Researcher: The target is the class F sortase of Cutibacterium acnes: MPRSDDRVWVSVPAVGIDAPVTGTLHRSRGMWWPPSKSLGVSATGARLEATTGTTMLAGHVWEGTTAGVLYKLHDAQPGMAIGVTASHGTVSRFVVTDVRQVPSDRLPSWVWGAVSGPRCLVIVTCAGQPTDGAGPRHWSHNLIVTARQMH

The starting nanobody, numbered sequentially along its chain, is: QVQLVESGGGLAKPGGSLRLSCVATGTSGRILYGGWYRQAPGKDRELVAEIFRDGITNYADSVKGRFTISRDDAKNAVYLQMSDLKSEDTAVYYCNILLLDRDDRVPAARDYWGQGTRVTVSS

In silico complex, binder last:
């Protein structure tokens, strides 16, 4: 999908992720959800354009029977590059520092971001095993990728 | 104690070559990122070239096609091969290394900077 100049794009080239950010996470059925076919940003931390603090992003691993924008995030490893391309074309460069899975009911509080401190990203998607047989798919774990901005 | 040892600078003529080296010592950590930055007198420090552990590289437009960054993980080193040098390349060059500390329960990546290596290009 060609990149639009109107949107911020997040790429992890080593694993083939390149997705736009189209909005904030939304509340549905007691849970926070990313938008379809794109990334959402949490309002709990730094804004995507901030120069300090931690921004939390989320995206789907699956959408129905189709791979979500973060389907390949499980291949991320420390030292991989992440690019955040602003709507005007400036690229902020981050490096992955940590990759882990945690049970979905034990998401650490730091995942939700911070408005101050070193400039970081936290990228979250579902992982592990499906836990529901009916209704929206629910997963046993979350995959959490943490990255730090380079100068 | 982690130390960055920079070498390879000095005087060059226009069109010449230099190779800068940056070796991280005193650590068993892994280099996640290496970058070369430069600062000419009275100017801000600017990125020249960078290399990630996944092999991705980026270069300043002013050095594309002339400079090549590389890394050697066995030696914990990052290199900048500078070719076709120009007077505009005159600056102090600084190595920036992000190391991943492997000895605690919470992984921590730390920035380290070299002391600076002078490169002078003059006819």
């Amino acid at each position: 999908m060609p990149r639009s100049d109107d949107r911020v794009w997040v790429s992890v080239p080593a694993v083939g992720i390149d997705a736009p950010v189209t909005g904030t996470l939304h509340r549905s059925r007691g849970m926070w959800w990313p938008p379809s076919k794109s990334l959402g940003v949490s309002a709990t931390g730094a804004r995507l354009e901030a120069t300090t603090g931690t921004t939390m992003l989320a995206g789907h691993v699956w959408e129905g029977t189709t791979a979500g924008v973060l389907y390949k995030l499980h291949d991320a490893q420390p030292g991989m590059a992440i690019g955040v391309t602003a709507s005007h074309g400036t690229v902020s460069r981050f490096v992955v520092t940590d990759v882990r899975q945690v049970p979905s009911d034990r998401l650490p509080s730091w995942v939700w971001g911070a408005v101050s401190g070193p400039r970081c990203l936290v990228i979250v998607t579902c992982a592990g095993q499906p836990t529901d047989g009916a209704g929206p798919r629910h997963w046993s774990h979350n995959l959490i990728v943490t990255a730090r901005q380079m100068h | 104690q982690v130390q960055l040892v920079e070498s390879g600078g000095g005087l060059a003529k226009p069109g010449g070559s230099l190779r800068l080296s940056c070796v991280a010592t005193g650590t068993s950590g892994r280099i996640l990122y290496g970058g070369w930055y430069r600062q000419a007198p009275g100017k801000d420090r600017e990125l020249v070239a960078e290399i990630f552990r996944d092999g991705i590289t980026n270069y300043a437009d002013s050095v594309k096609g002339r400079f090549t960054i590389s890394r050697d993980d066995a030696k914990n080193a990052v290199y900048l091969q500078m070719s076709d040098l120009k007077s505009e390349d005159t600056a102090v060059y600084y190595c920036n290394i992000l190391l991943l500390d492997r000895d605690d329960r919470v992984p921590a990546a730390r920035d380290y900077w070299g002391q600076g290596t002078r490169v002078t290009v003059s006819s």

Modeller: The structures are computed, so every binding effect is a prediction, not a measurement.

Researcher: In which direction do L32Q, P107H and A109N push binding?

Modeller: Sharply downward, as predicted. In the parent sequence, binder Leu32 rests against target Pro78, Gly79 and Thr97, and binder Ala109 against Thr97, while binder Pro107 is peripheral. Polar replacements may suit that patch poorly, but the variant has no reliable bound model.

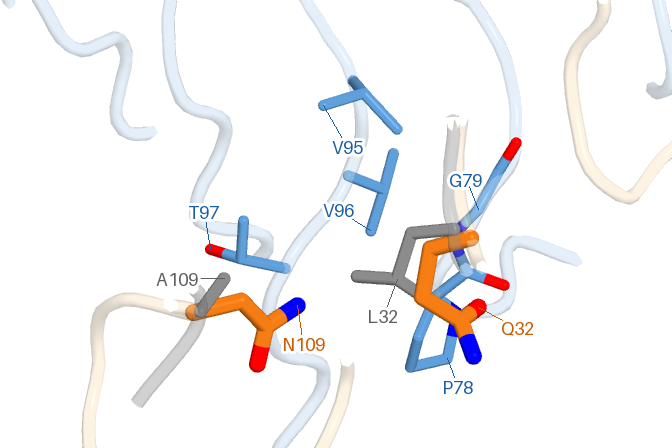
L32Q and A109N near target Pro78 and Thr97, with old side chains gray, new ones orange and target residues blue. Each close-up shows one of several predicted models, with close polar atoms joined by dashes; the description keeps to bonds found in a majority of the models.

Researcher: Does the F52Y, R53L variant outperform the parent sequence?

Modeller: No, it is predicted to underperform. In the binder's CDR2, either ring at 52 lies against target Ala81 and Val95, and either residue at 53 makes a backbone hydrogen bond with target Gly79. These unchanged contacts don't explain the loss.

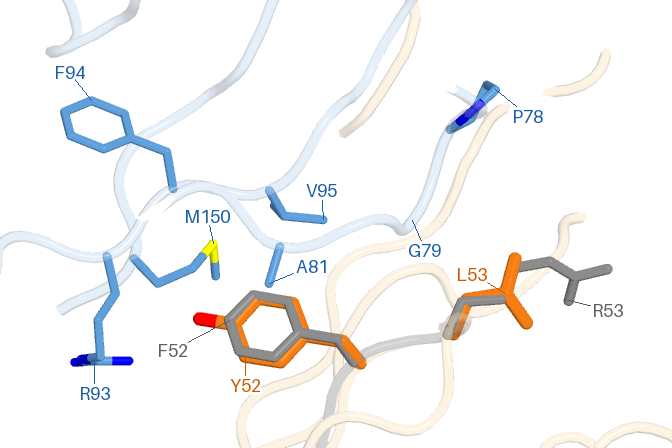
F52Y and R53L beside target Gly79, Ala81 and Val95.

Researcher: Do F52L, P107A and D111Q make this a weaker binder?

Modeller: Yes, far weaker in the prediction, with no dependable placement. The binder loses its ring over target Ala81 and Val95, and the charge that lets its Asp111 form a salt bridge with target Arg148. Either loss could matter.

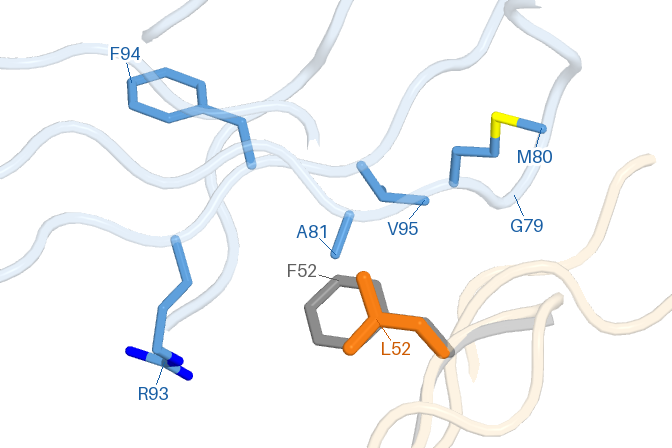
F52L overlaid on the parent's pose, near target Ala81 and Val95.

Researcher: Do Y33F, D54Y and R110K give better affinity?

Modeller: No, much poorer predicted affinity, and the binding mode is uncertain. Binder Tyr33 touches target Met150, and binder Arg110 only grazes the target. Binder Asp54 nestles against target Ala14 and Met80 and hydrogen-bonds to the target backbone at Gly79 and Ala81, a setting tyrosine may be too bulky for.

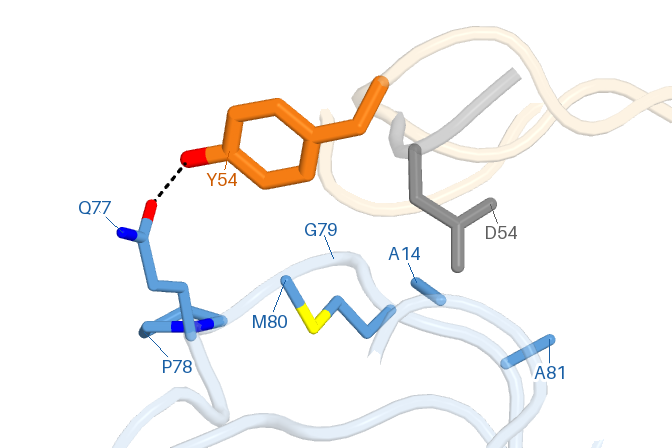
D54Y beside target Ala14, Met80 and Ala81.

Researcher: How should the I56T, A109V variant rank against the parent sequence?

Modeller: Above it in predicted binding, so both substitutions carry forward. Binder Thr56 keeps isoleucine's contact with target Ala81 but drops target Pro13. Binder Val109 still meets target Thr97, though alanine's backbone hydrogen bond to target Arg148 is absent here. Valine may fill the space better, but neither substitution is isolated.

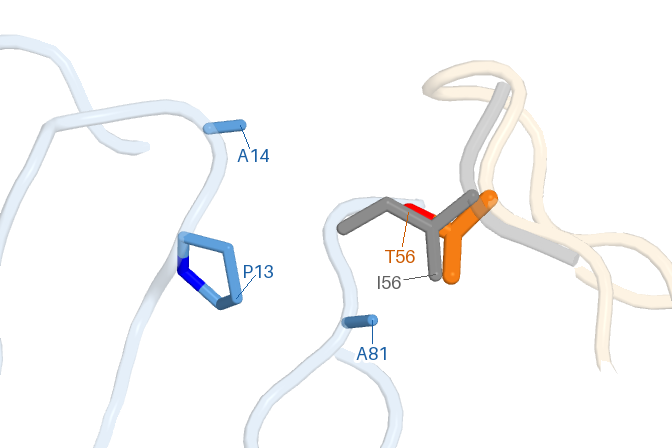
I56T near target Pro13, Ala14 and Ala81.

Researcher: Which way do L32W, R53Y and V109Y move binding?

Modeller: Steeply downward in the prediction, leaving no credible complex. The parent's residues sit against target Pro78, Gly79 and Thr97, where three aromatic rings may be too much to accommodate.

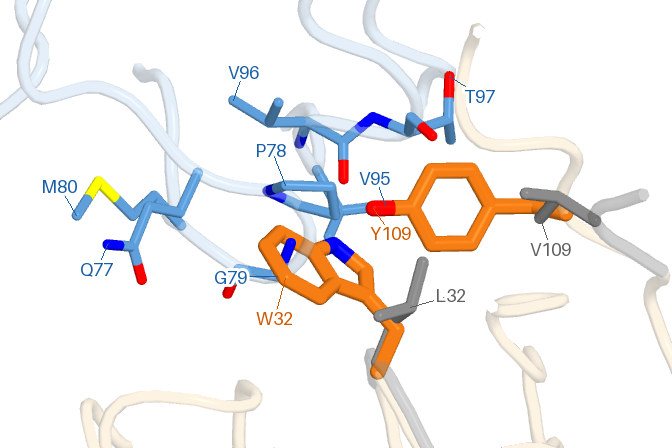
L32W and V109Y overlaid on the parent's pose, near target Pro78 and Thr97.

Researcher: Does the L32N, E50K, R53M variant outperform the parent sequence?

Modeller: No, it is predicted to underperform badly, and its position is unresolved. Binder Glu50 forms a salt bridge with target Arg93, which lysine would probably repel. Losing the binder's leucine against target Pro78 could also contribute.

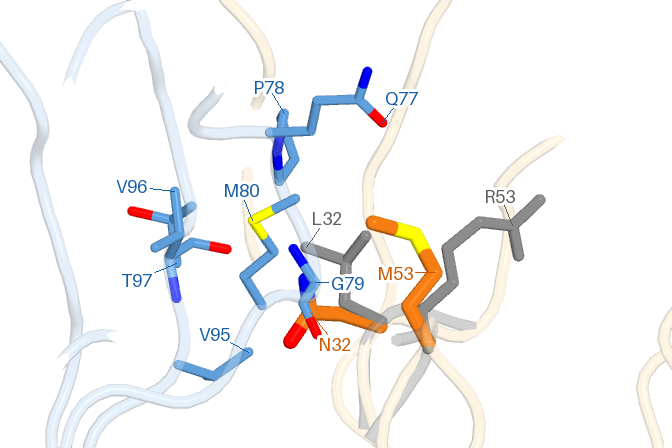
L32N and R53M overlaid on the parent's pose, near target Pro78 and Gly79.

Researcher: Do T56W and R102L weaken binding?

Modeller: Yes, predicted binding is much weaker. Binder Trp56 keeps threonine's contact with target Ala81 and also reaches target Arg93, while binder position 102 has no lasting contact either way. The contacts offer no clear reason for the drop.

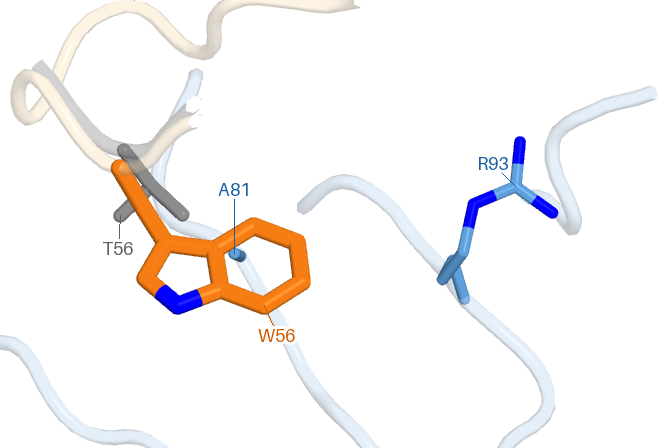
T56W beside target Ala81 and Arg93.

Researcher: Do F52Y, V106P and R110E improve affinity?

Modeller: Yes, predicted affinity is better, and this becomes the parent sequence. Binder Tyr52 adds target Met150 to its Ala81 and Val95 contacts, and binder Leu100 now meets target Pro78. Binder Glu110 brushes target Arg148, perhaps offering a favorable charge, while binder Pro106 has no steady contact but might stiffen CDR3. The credit can't be divided.

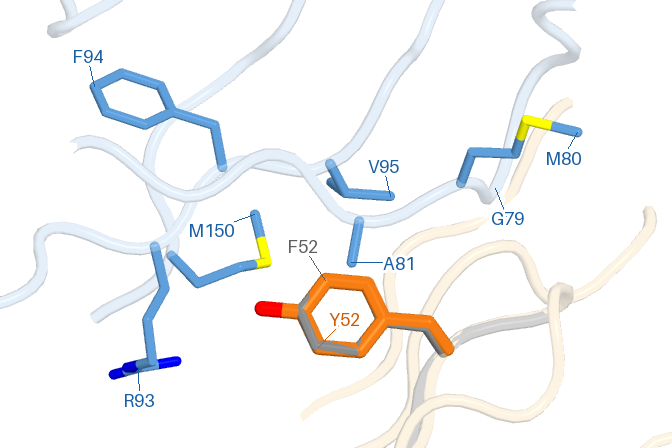
F52Y near target Ala81, Val95 and Met150.

Researcher: Where does the Y33F, D54I, N96E variant rank?

Modeller: Far below the parent sequence in predicted binding, without a trustworthy pose. Isoleucine lacks the hydrogen-bonding side chain of binder Asp54, a plausible cause. But the binder also loses a hydroxyl near target Met150 and gains a charge where its Asn96 skims target His151.

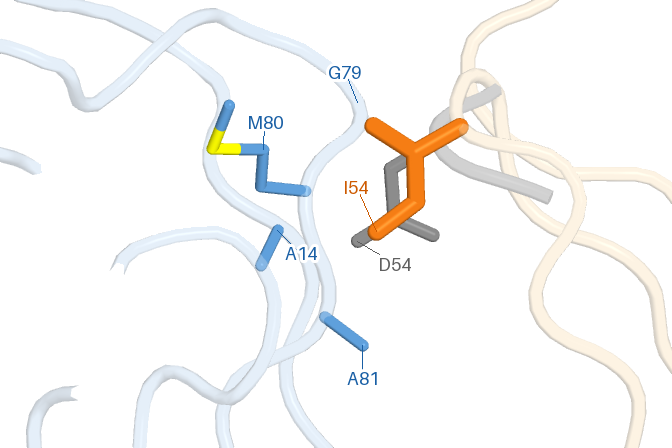
D54I overlaid on the parent's pose, near target Ala14, Met80 and Ala81.

Researcher: In which direction do Y52S, D54F and V109Y push binding?

Modeller: Strongly downward, with no settled placement in the prediction. Serine removes the ring covering target Val95, while new rings replace compact residues facing target Met80 and Thr97. That may leave a gap in one place and crowding in others.

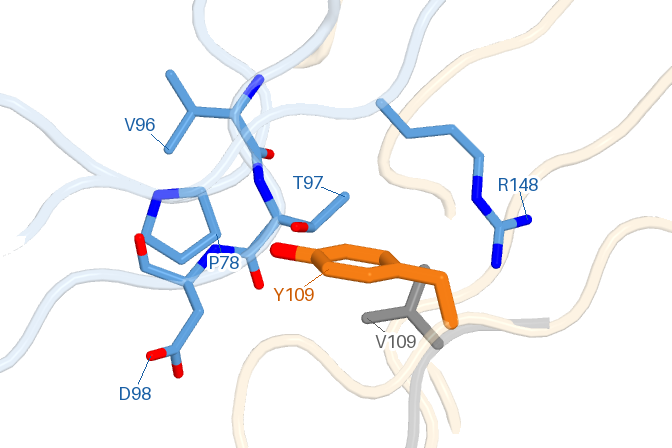
V109Y overlaid on the parent's pose, near target Thr97 and Arg148.

Researcher: Does the L32Y, Y52V, D54Y variant outperform the parent sequence?

Modeller: No, modelled binding falls far short, and the new contacts are uncertain. All three binder positions line the target stretch from Pro78 to Ala81, so changing their shapes together probably spoils the fit.

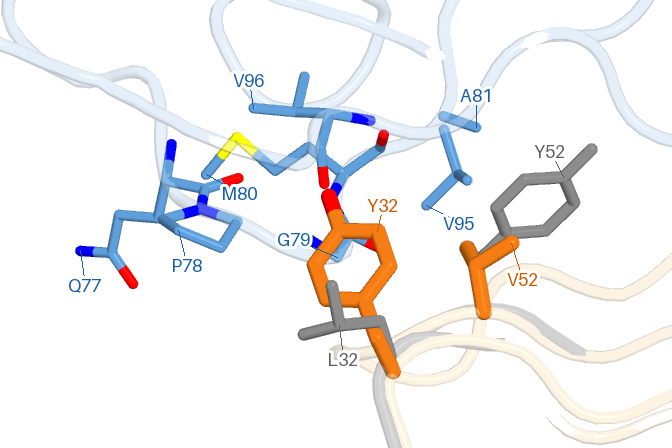
L32Y and Y52V overlaid on the parent's pose, near target Pro78 and Ala81.

Researcher: Do L32F, Y52V and R53F make a weaker binder?

Modeller: Yes, a far weaker one is predicted, with no convincing arrangement even though binder Asp54 stays. Valine may cover target Ala81 and Val95 less well than tyrosine, or the phenylalanines may crowd target Pro78 and Gly79.

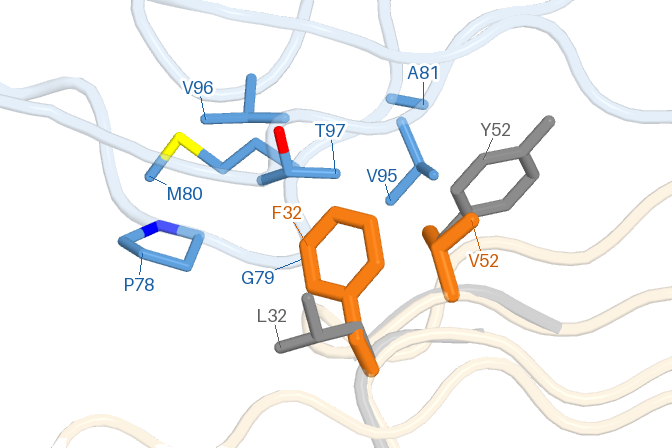
L32F and Y52V overlaid on the parent's pose, near target Pro78 and Val95.

Researcher: Do Y52L, D54L and V109T give better affinity?

Modeller: No, expected affinity is much poorer, and no firm pose emerges. Leucine resembles binder Asp54 in shape, but its side chain cannot hydrogen-bond to the target backbone, so polarity may matter there. The lost ring and the new hydroxyl facing target Thr97 are also candidates.

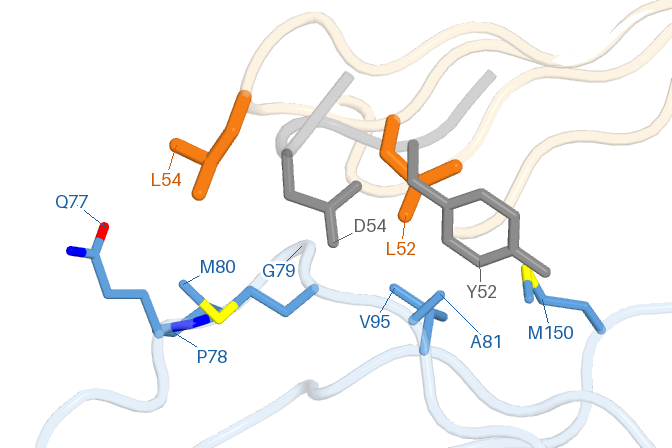
Y52L and D54L near target Met80, Ala81 and Val95.

Researcher: How does the Y52F, L98F variant rank?

Modeller: Far below the parent sequence in computed binding, with no reliable complex. Earlier parents accommodate phenylalanine at 52, so suspicion falls on L98F. Binder Leu98 lightly touches target Val95, Thr97, Arg148 and Met150, and a rigid ring may not fit among them.

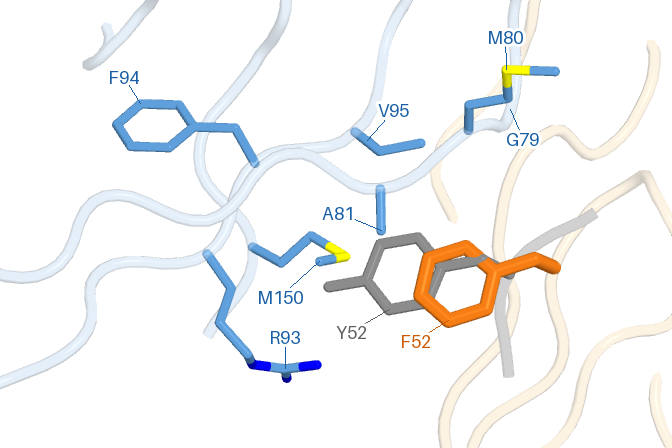
Y52F near target Ala81, Val95 and Met150.

Researcher: Which way do R30T, R53L and A108T push binding?

Modeller: Upward, in the prediction, and all three are kept. Binder Leu53 retains arginine's backbone hydrogen bond and packing with target Gly79, while binder positions 30 and 108 have no persistent contact before or after. The contacts leave the gain unexplained.

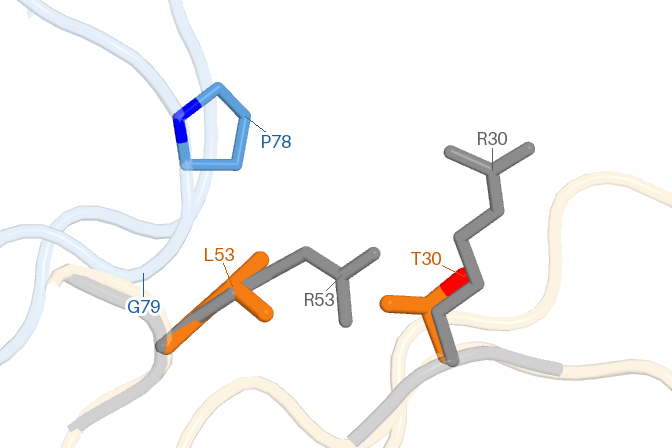
R53L and R30T, shown with target Pro78 and Gly79.

Researcher: Which design is best overall?

Modeller: That variant, which is predicted to bind far better than the start and has a confidently modelled interface. It carries R30T, F52Y, R53L, I56T, V106P, A108T, A109V and R110E. F52Y and R53L together lower predicted binding in the starting design, so their effect may depend on context, or their companions may outweigh a cost.

Its sequence is: QVQLVESGGGLAKPGGSLRLSCVATGTSGTILYGGWYRQAPGKDRELVAEIYLDGTTNYADSVKGRFTISRDDAKNAVYLQMSDLKSEDTAVYYCNILLLDRDDRPPTVEDYWGQGTRVTVSS

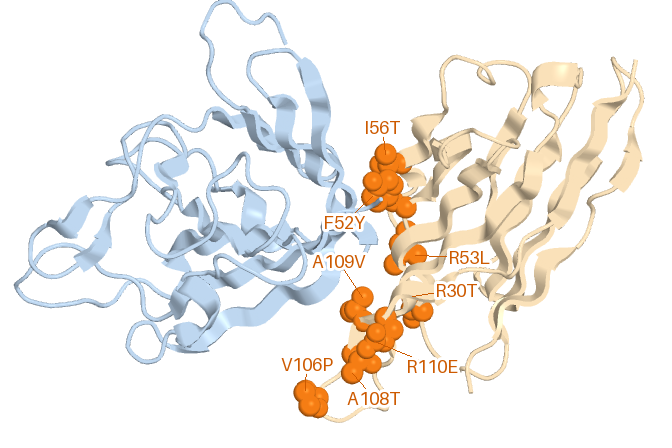
The final complex, with the target pale blue, the binder pale orange and side chains that differ from the start as orange spheres.

Researcher: What does this target want from a binder?

Modeller: The predictions favor a close fit along target Pro78 to Ala81 and the neighboring strand. On the binder, that means leucine at 32, an aromatic ring at 52 and aspartate at 54, with the backbones of 53 and 54 hydrogen-bonded to target Gly79. Binder position 53 accepts arginine or leucine, and compact threonine and valine suit 56 and 109 respectively.

Around that core, binder Glu50 pairs with target Arg93, binder Tyr33 and Leu98 cover target Met150, and binder Tyr37, Asp111 and Trp113 meet target His151.

The predictions disfavor binder variants with rings at 32, 53, 56, 98 or 109, a nonaromatic residue at 52, a hydrophobic one at 54 or a positive charge at 50. Each warning is an inference from substitutions made in combination.